# Fitting an antibody to a Phytophthora RxLR effector

A tyrosine projects from a helix of the RxLR effector protein of Phytophthora parasitica, within reach of both chains of an antibody Fv. Around it lie a hydrophobic patch, a pair of acidic residues and a short loop containing a proline.

Target sequence: MFSSSVSKAASKKYLRNSDIYDKMLPDNSKYLETLAVWKTQEYSIGKVERAMKKLDRDSDEITYITNGYKAFLESGNVRLK

Starting antibody: VH: QVQLVQSGAEVKKPGSSVKVSCKASGGTLSDYLISWVRQAPGQGLEWMGGIFTVLDFANYAQKFQGRVTITADESTSTAYMELSSLRSEDTAVYYCARPPMRNSDYSSPSDDRGVIWGQGTTVTVSS VL: QSALTQPASVSASPGQSITISCTGTSSDAKRIELISWYQQHPGKAPKLLIFDASKRASGVSHRFSGSKSGNTASLTISGLQAEDEADYYCSSSYPAYKVVFGTGTKVTVL

Computed backbone of the complex, before any changes:
């Protein structure tokens, strides 16, 4: 209960930082590393999408990240370099 | 050095499809991205789409959405671009390329700027 | 339509310097930071000259340099030579998958 409320607040604070997206969008290594972190933290695709919309990110950026995260979750075995 | 070697020229009728191959030679496909770019006679470069090969994740330019399919086969180090419902205005040279991209952990000395272009494939669409 | 705008043509005499602009909209500032410049001779695939706005690709003459300011990237060719006569394209990969090309500039050496 309390841990759930703290987890929601922590994930919102983390995901509502444009610097994350600014670093991952142009850099394939950062893109994959960030997706792996999100998988480990069990962030849903919807949570990421809502955070990016709150930051007023472009729809192309949101689509690239959410569809890529979906592909990453479906692949299961992406090897990070 | 890695090279991208494309399939040969094709002559096609309107309404048909073309599938162009792009094979990495002297190495593997980019771990991340292969783009497809075309150039009609006397015109500029036009991005069609690309594939993030390690994720099997293709993205397409809106203009080509629904007509283009981009795939990759990592076992043969080959990417493919298929364009359907061909029209005369699809007559062009089609290139595959690894565009410049950041890869802060990638250390390949031959492609540390990330850019390799295939030799191009001429597709002519005529009746 | 996220085309990057370049002048259609630029010309100068051998030994002079030219600058080719590549202008995005105000929303394209991040794309400008990741601008690449390509040289294309007739019948050939494009050749990378500059990446990340200002970094010279391996084996490219120091006569080519790149810069950026606001929504505009620039390619400068100093000491213009006959072999510089070609088409030049700026290009952006932001997001990394999405490649946008400039409208292209024909450089003529007089």
């Amino acid at each position: 209960m309390f841990s759930s409320s703290v987890s929601k607040a922590a994930s919102k604070k983390y995901l509502r930082n444009s610097d994350i997206y600014d670093k991952m969008l142009p850099d394939n290594s950062k893109y994959l590393e960030t997706l792996a972190v999100w998988k480990t933290q069990e962030y849903s695709i919807g949570k990421v999408e809502r955070a990016m919309k709150k930051l007023d990110r472009d729809s192309d950026e949101i689509t690239y990240i959410t569809n890529g995260y979906k592909a990453f979750l479906e692949s299961g075995n992406v090897r990070l370099k | 050095q890695v090279q991208l070697v494309q399939s040969g020229a094709e002559v096609k009728k309107p309404g048909s499809s073309v599938k162009v191959s792009c094979k990495a030679s002297g190495g593997t496909l980019s771990d991340y991205l292969i783009s497809w770019v075309r150039q009609a006679p006397g015109q500029g470069l036009e991005w069609m789409g690309g594939i993030f090969t390690v994720l099997d994740f293709a993205n397409y330019a809106q203009k080509f959405q629904g007509r283009v399919t981009i795939t990759a086969d990592e076992s043969t180090s080959t990417a493919y671009m298929e364009l359907s419902s061909l029209r005369s205005e699809d007559t062009a040279v089609y290139y595959c390329a690894r565009p410049p991209m950041r890869n802060s952990d990638y250390s390949s000395p031959s492609d540390d700027r990330g850019v390799i272009w295939g030799q191009g494939t001429t597709v002519t669409v005529s009746s | 339509q996220s085309a990057l705008t370049q002048p259609a043509s630029v010309s100068a005499s051998p030994g002079q310097s030219i600058t080719i602009s590549c202008t995005g909209t105000s929303s394209d500032a991040k794309r400008i930071e990741l601008i690449s410049w390509y040289q294309q001779h007739p019948g050939k695939a494009p050749k990378l000259l500059i990446f990340d706005a200002s970094k010279r690709a391996s084996g490219v003459s120091h006569r080519f340099s790149g810069s950026k300011s606001g929504n505009t990237a620039s390619l400068t060719i100093s000491g213009l030579q006959a072999e510089d006569e070609a088409d030049y394209y700026c290009s952006s990969s932001y997001p990394a998958y999405k490649v946008v090309f400039g409208t292209g500039t024909k450089v003529t050496v007089l």

Every structure here is predicted, and every verdict on binding is computed from those models rather than measured. H: and L: mark the antibody's heavy and light chains, residues without a prefix belong to the target, and numbering runs sequentially along each chain.

At the start, CDR-H2 covers the hydrophobic patch: H:F52 meets Y31 and L32, H:L55 reaches F72 and V78, and H:F57 lies against that tyrosine, Y64. CDR-L3 also touches Y64, along with L25 and P26, while CDR-H3 runs beside D27, N28 and S29.

Candidate 1. H:F52Y/L:K30A/L:K98L ranks far lower than the starting design. No reliable pose emerges, so the cause is uncertain. The lysines had formed salt bridges with D22 and D60, and the added hydroxyl may be awkward beside Y31 and L32.

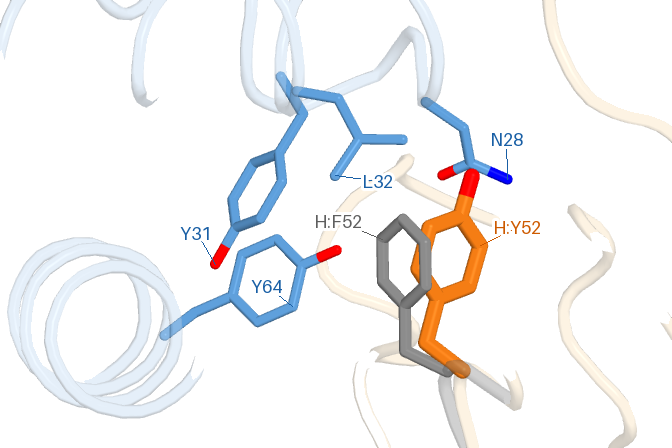
H:F52Y overlaid on the earlier pose near Y31 and L32, with the old side chain gray, the new one orange and target residues blue. In every panel, a dashed line is a polar contact in that particular model; the text goes by what most predictions agree on, which may be fewer bonds.

Candidate 2. H:F57V/L:A96L/L:Y97K is a poorer predicted binder than the start. Phenylalanine lay along Y64, N67, G68 and A71, whereas valine only grazes that helix. L:L96 gains packing around Y64 and L:K97 hydrogen bonds to N28 and Y64, apparently without making up the difference.

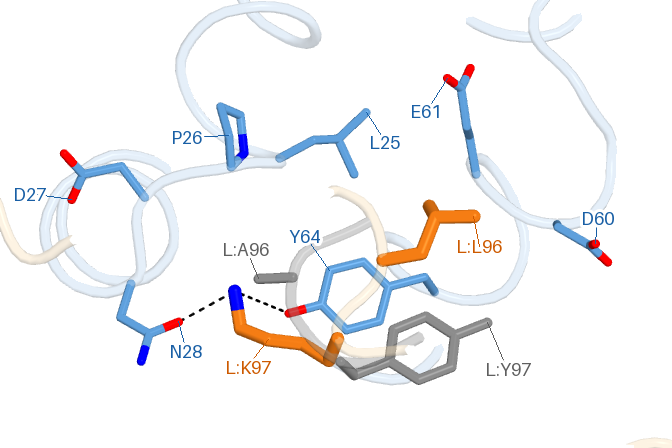
L:Y97K and L:A96L beside L25, N28, D60, E61 and Y64.

Candidate 3. With H:Y32F/H:Y106I/L:Y94K/L:Y97F, the modelled interface deteriorates sharply, and the antibody cannot be placed with confidence. Lysine replaces a ring that rested on L25 and P26, a plausible cost, but the tyrosines contacting K81 and Y64 change too.

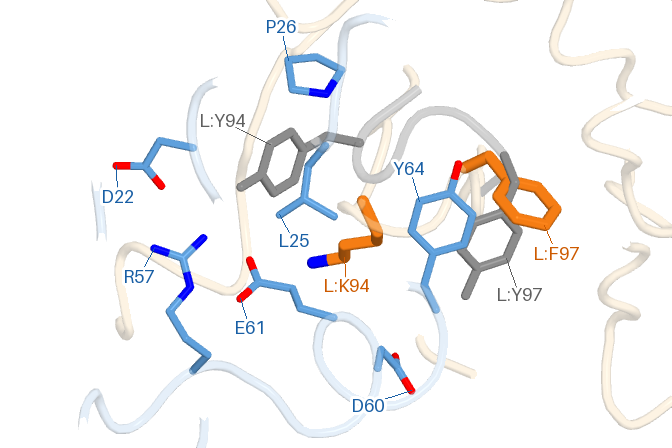
L:Y94K and L:Y97F near L25, P26, E61 and Y64.

Candidate 4. H:R102P/L:Y94A/L:P95Y/L:A96N ranks about level with the start, which stays in place. Proline has no backbone NH, and the backbone hydrogen bond from H:R102 to N28 disappears, while L:A94 gives up most of the tyrosine's contact. New hydrogen bonds from L:N96 to N28 and from H:Y32 to the K81 backbone may compensate.

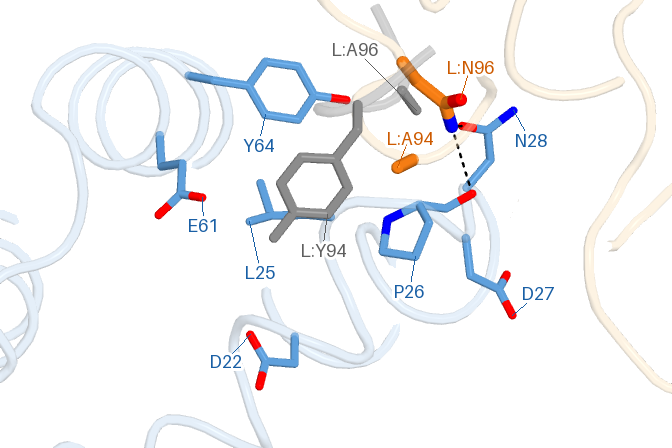
L:Y94A and L:A96N with L25, P26, N28 and E61.

Candidate 5. H:D31N/H:F57V/L:Y94I is computed to be unfavorable. Neutral H:N31 loses the salt bridge to K81, H:V57 retains only N67 from the ring's footprint, and L:I94 finds no lasting contact. Any of these losses could contribute.

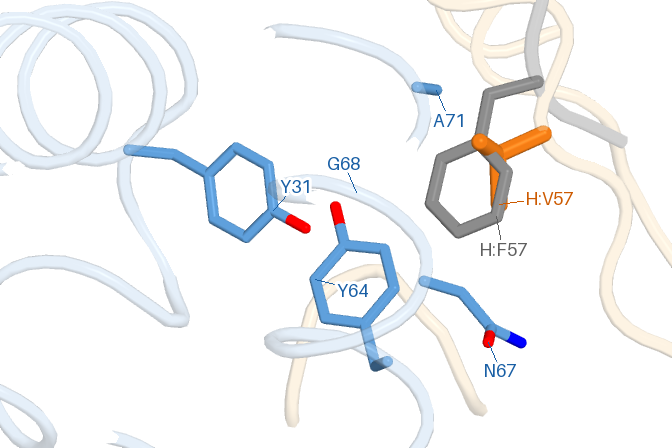
H:F57V beside Y64, N67, G68 and A71.

Candidate 6. H:F52W/H:F57I/H:S104N ranks lower than the start. Tryptophan keeps the partners of H:F52, but H:I57 merely brushes G68 and H:N104 loses the hydrogen bond to D27. A flat ring probably fits over small G68 and A71 better than a branched side chain does.

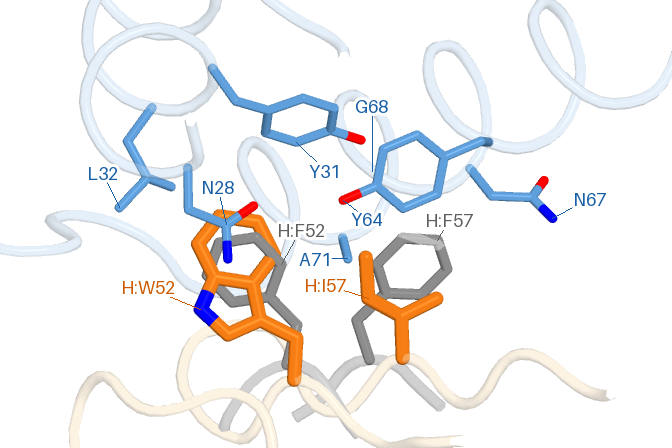
H:F52W and H:F57I with Y31, L32, Y64 and G68.

Candidate 7. H:L55N/H:F57N/H:D105N/L:Y94V is a much poorer predicted binder, with no dependable pose. Polar asparagines are likely ill suited to the surface around L32, A71, F72 and V78 that leucine and phenylalanine covered. Removing the negative charge of H:D105 near E33 does not rescue the combination.

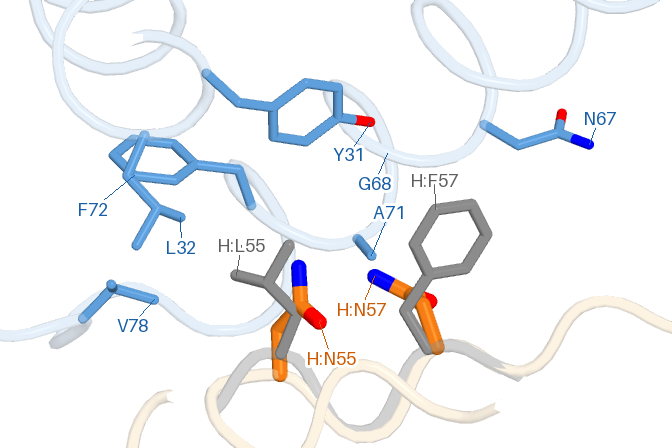
H:L55N and H:F57N overlaid on the earlier pose near L32, A71, F72 and V78.

Candidate 8. With H:S104R/L:A29S/L:P95G, the modelled interface improves greatly, making this the best design so far and the base for what follows. The antibody shifts, and H:R104 trades serine's hydrogen bond to D27 for packing against L80 and K81. Where proline touched L25 and Y64, L:G95 now bonds backbone to backbone with P26, and the backbone of L:Y94 bonds to P26 and N28. Glycine's flexibility may allow this fit. Neither L:A29 nor L:S29 makes steady contact, and no mutation can be credited alone.

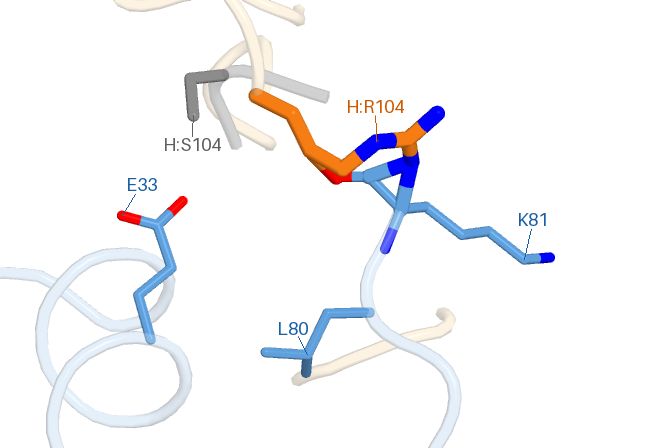
H:S104R near E33, L80 and K81, with the old binder overlaid on the new pose.

Candidate 9. H:D31N/L:S93T/L:Y94R/L:Y97V ranks far below candidate 8. Without a trustworthy pose, only the old contacts offer clues: H:D31 paired with K81, and L:Y97 spanned L25, D60, E61 and Y64, probably too broad a surface for valine.

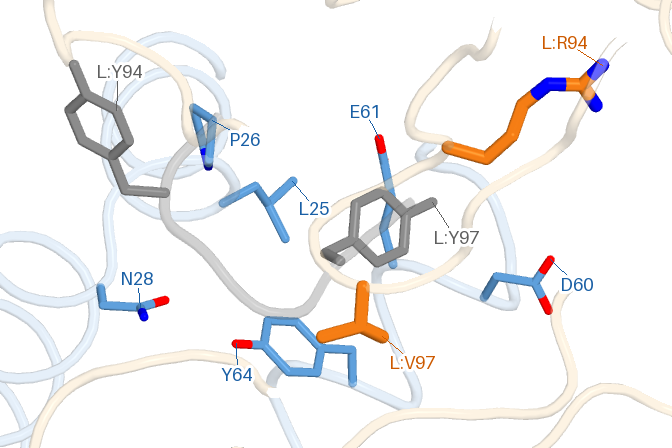
L:Y97V and L:Y94R among L25, P26, D60, E61 and Y64.

Candidate 10. H:F52N/H:V54A/L:Y94W is computed to be strongly unfavorable. H:N52 offers a hydrogen bond to N28 in place of aromatic packing across N28, Y31, L32 and Y64, and H:A54 falls short of V78. In the altered pose, L:W94 touches L25 but lacks the earlier backbone bonds. Lost hydrophobic coverage is a likely part of the cost.

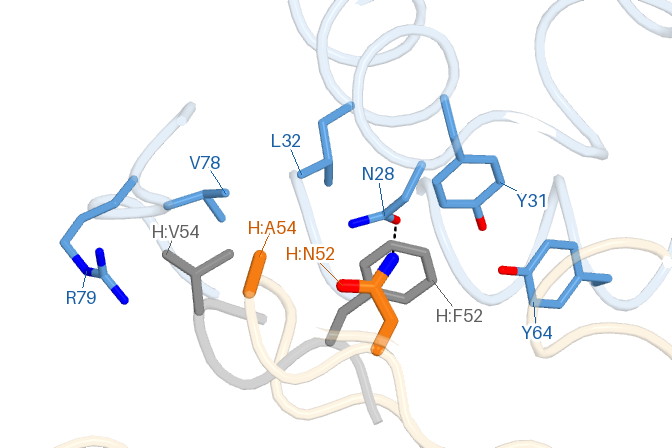
H:F52N and H:V54A with N28, Y31, L32 and V78.

Candidate 11. H:D31E/H:F52M/H:Y106F/L:L34N is a poorer predicted binder than candidate 8. The pose moves, and H:E31 loses the K81 salt bridge despite keeping its charge. Methionine holds Y31 and Y64 but releases N28 and L32, H:F106 leaves E33, and L:N34 swaps packing for a hydrogen bond to the P26 backbone.

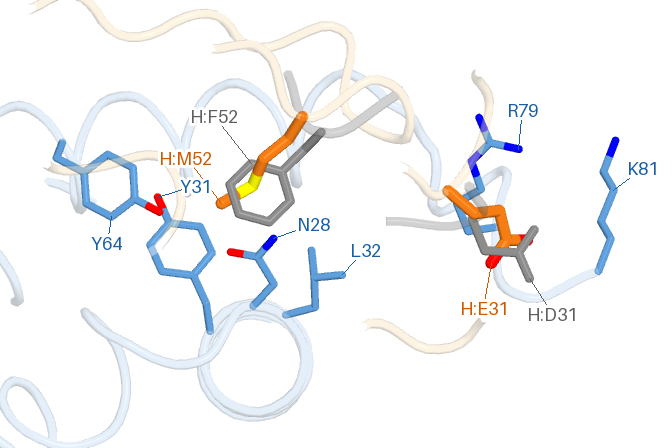
H:F52M and H:D31E near Y31, L32, Y64 and K81.

Candidate 12. Under H:F57V/H:R102G/H:Y106R/L:Y94R, the modelled interface deteriorates markedly. Valine again covers less of the helix, and glycine removes the salt bridge from H:R102 to D27 as the antibody repositions. L:R94 pairs with E61 but also sits near R57, where repulsion may offset the gain.

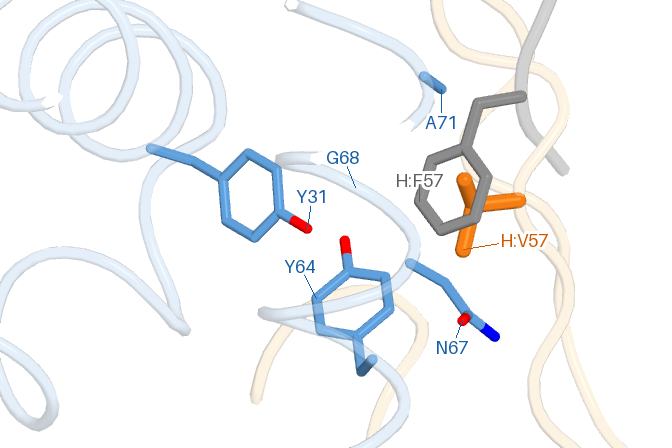
H:F57V alongside Y31, Y64, N67, G68 and A71.

Candidate 13. H:Y32L/L:A96L/L:Y97N/L:K98N ranks far lower than the best design so far. H:L32 loses the tyrosine's hold on the target's L32, L80 and K81. L:N97 no longer reaches D60 or E61, and L:N98 drops the D60 salt bridge. These losses seem to outweigh the closer contact of L:L96 with Y64.

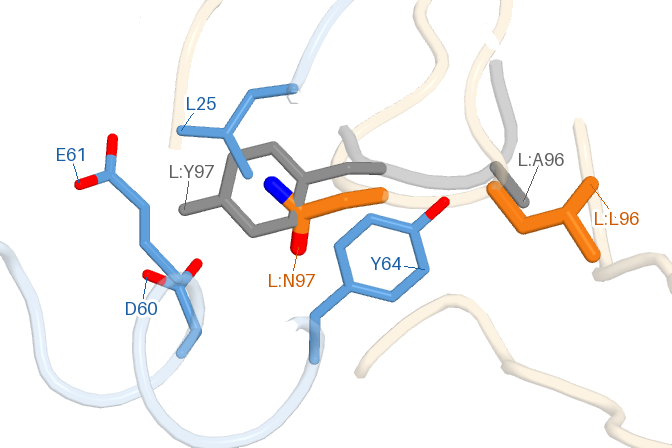
L:Y97N and L:A96L with L25, D60, E61 and Y64.

Candidate 14. H:L33I/H:R102H/L:S93Y/L:Y94M is computed to be unfavorable. H:I33 still meets N28, but histidine rests against P26 and D27 without arginine's salt bridge. L:Y93 loses P26, and L:M94 exchanges backbone bonds for contact with L25, suggesting a looser fit around the target's loop.

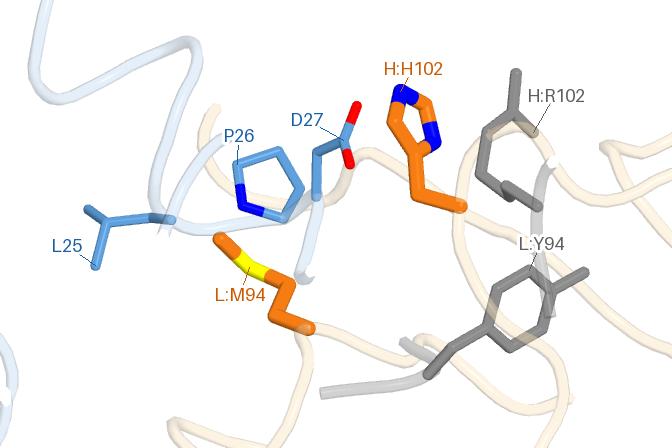
H:R102H and L:Y94M near L25, P26 and D27, with the old binder overlaid on the new pose.

Candidate 15. H:R104D/L:K30G/L:G95Y is a far poorer predicted binder. Aspartate loses arginine's contact with L80 and K81, and L:G30 cannot form the D22 salt bridge. L:Y95 lies against L25 and E61 in a shifted pose, without the backbone bond to P26. Two of candidate 8's mutations are overwritten together, so their contributions remain entangled.

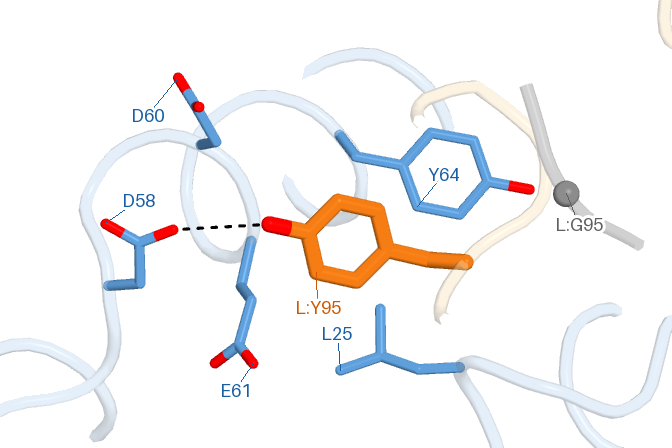
L:G95Y near L25, E61 and Y64, with the old binder overlaid on the new pose.

Candidate 16. H:L33V/H:N59G/L:L34I/L:S93T ranks much lower than candidate 8. H:V33 scarcely reaches N28, H:G59 loses Y64, L:I34 loses D27 and L:T93 loses P26. The pose changes and H:R102 lets go of D27 and S29, so modest substitutions may add up to a broad disturbance.

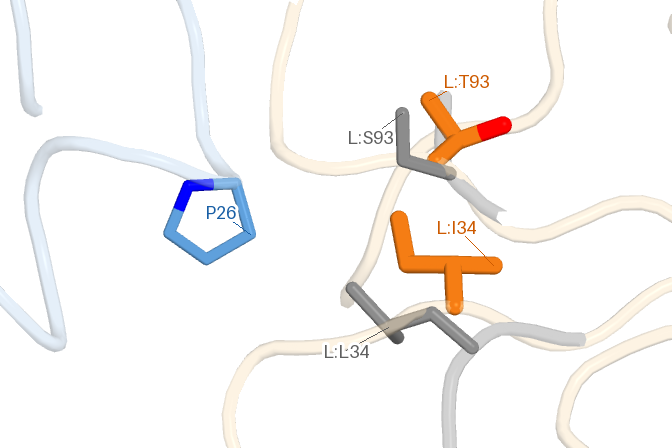
L:L34I and L:S93T beside P26, with the old binder overlaid on the new pose.

Candidate 17. H:V54I/H:L55I/H:N103S/L:Y94L ranks higher than candidate 8 and is kept. H:I54 adds L32 to its contact with V78, and H:I55 extends to A71 and S75, while H:S103 only skims the target. L:L94 settles on L25 and P26, and the backbone of CDR-L3 now bonds to L25 and Y64. Fuller hydrophobic packing plausibly outweighs the lost D27 salt bridge, although the mutations are not tested separately.

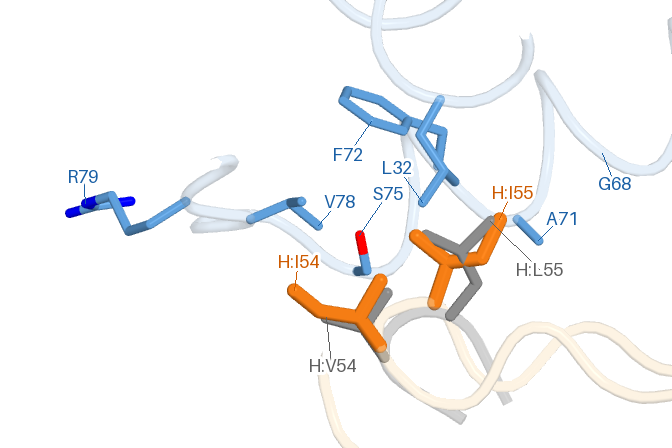
H:L55I and H:V54I with L32, A71, F72, S75 and V78.

Candidate 17 is the best design overall, with a confidently modelled interface that ranks far above the start. It carries H:V54I/H:L55I/H:N103S/H:S104R and L:A29S/L:Y94L/L:P95G.

Final sequence: VH: QVQLVQSGAEVKKPGSSVKVSCKASGGTLSDYLISWVRQAPGQGLEWMGGIFTIIDFANYAQKFQGRVTITADESTSTAYMELSSLRSEDTAVYYCARPPMRSRDYSSPSDDRGVIWGQGTTVTVSS VL: QSALTQPASVSASPGQSITISCTGTSSDSKRIELISWYQQHPGKAPKLLIFDASKRASGVSHRFSGSKSGNTASLTISGLQAEDEADYYCSSSLGAYKVVFGTGTKVTVL

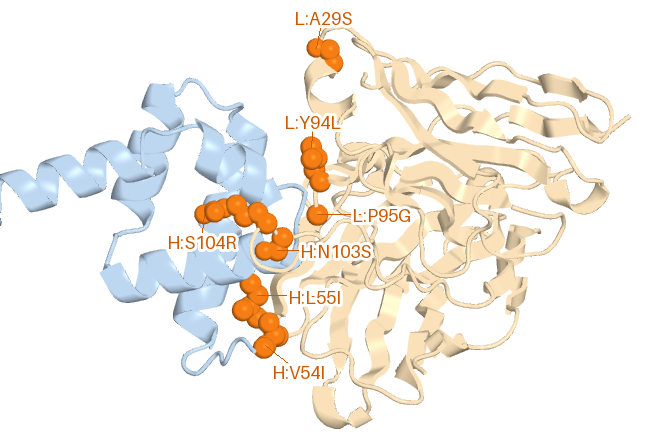
The final complex, with the target pale blue, the binder pale orange and side chains that differ from the start as orange spheres.

For this target, the predictions favor a hydrophobic CDR-H2: phenylalanine at H:52 against Y31 and L32, aliphatic side chains such as isoleucine at H:54 and H:55 over L32 and V78, and phenylalanine at H:57 along the helix from Y64 to A71. In CDR-L3, they favor a combination of leucine at L:94 on L25 and P26, small residues at L:95 and L:96 that hydrogen bond through their backbones, and tyrosine at L:97 reaching Y64, D60 and E61. H:L33, H:N59 and L:L34 add supporting contacts with N28, Y64 and P26, respectively.

The predictions disfavor shrinking the CDR-H2 side chains or making them polar, and placing a positive charge at L:94. Every candidate that replaces H:F52, H:F57 or L:Y97 also ranks lower. Those mutations always arrive with others, so the evidence is circumstantial, but it supports keeping these three rings and refining the packing around them.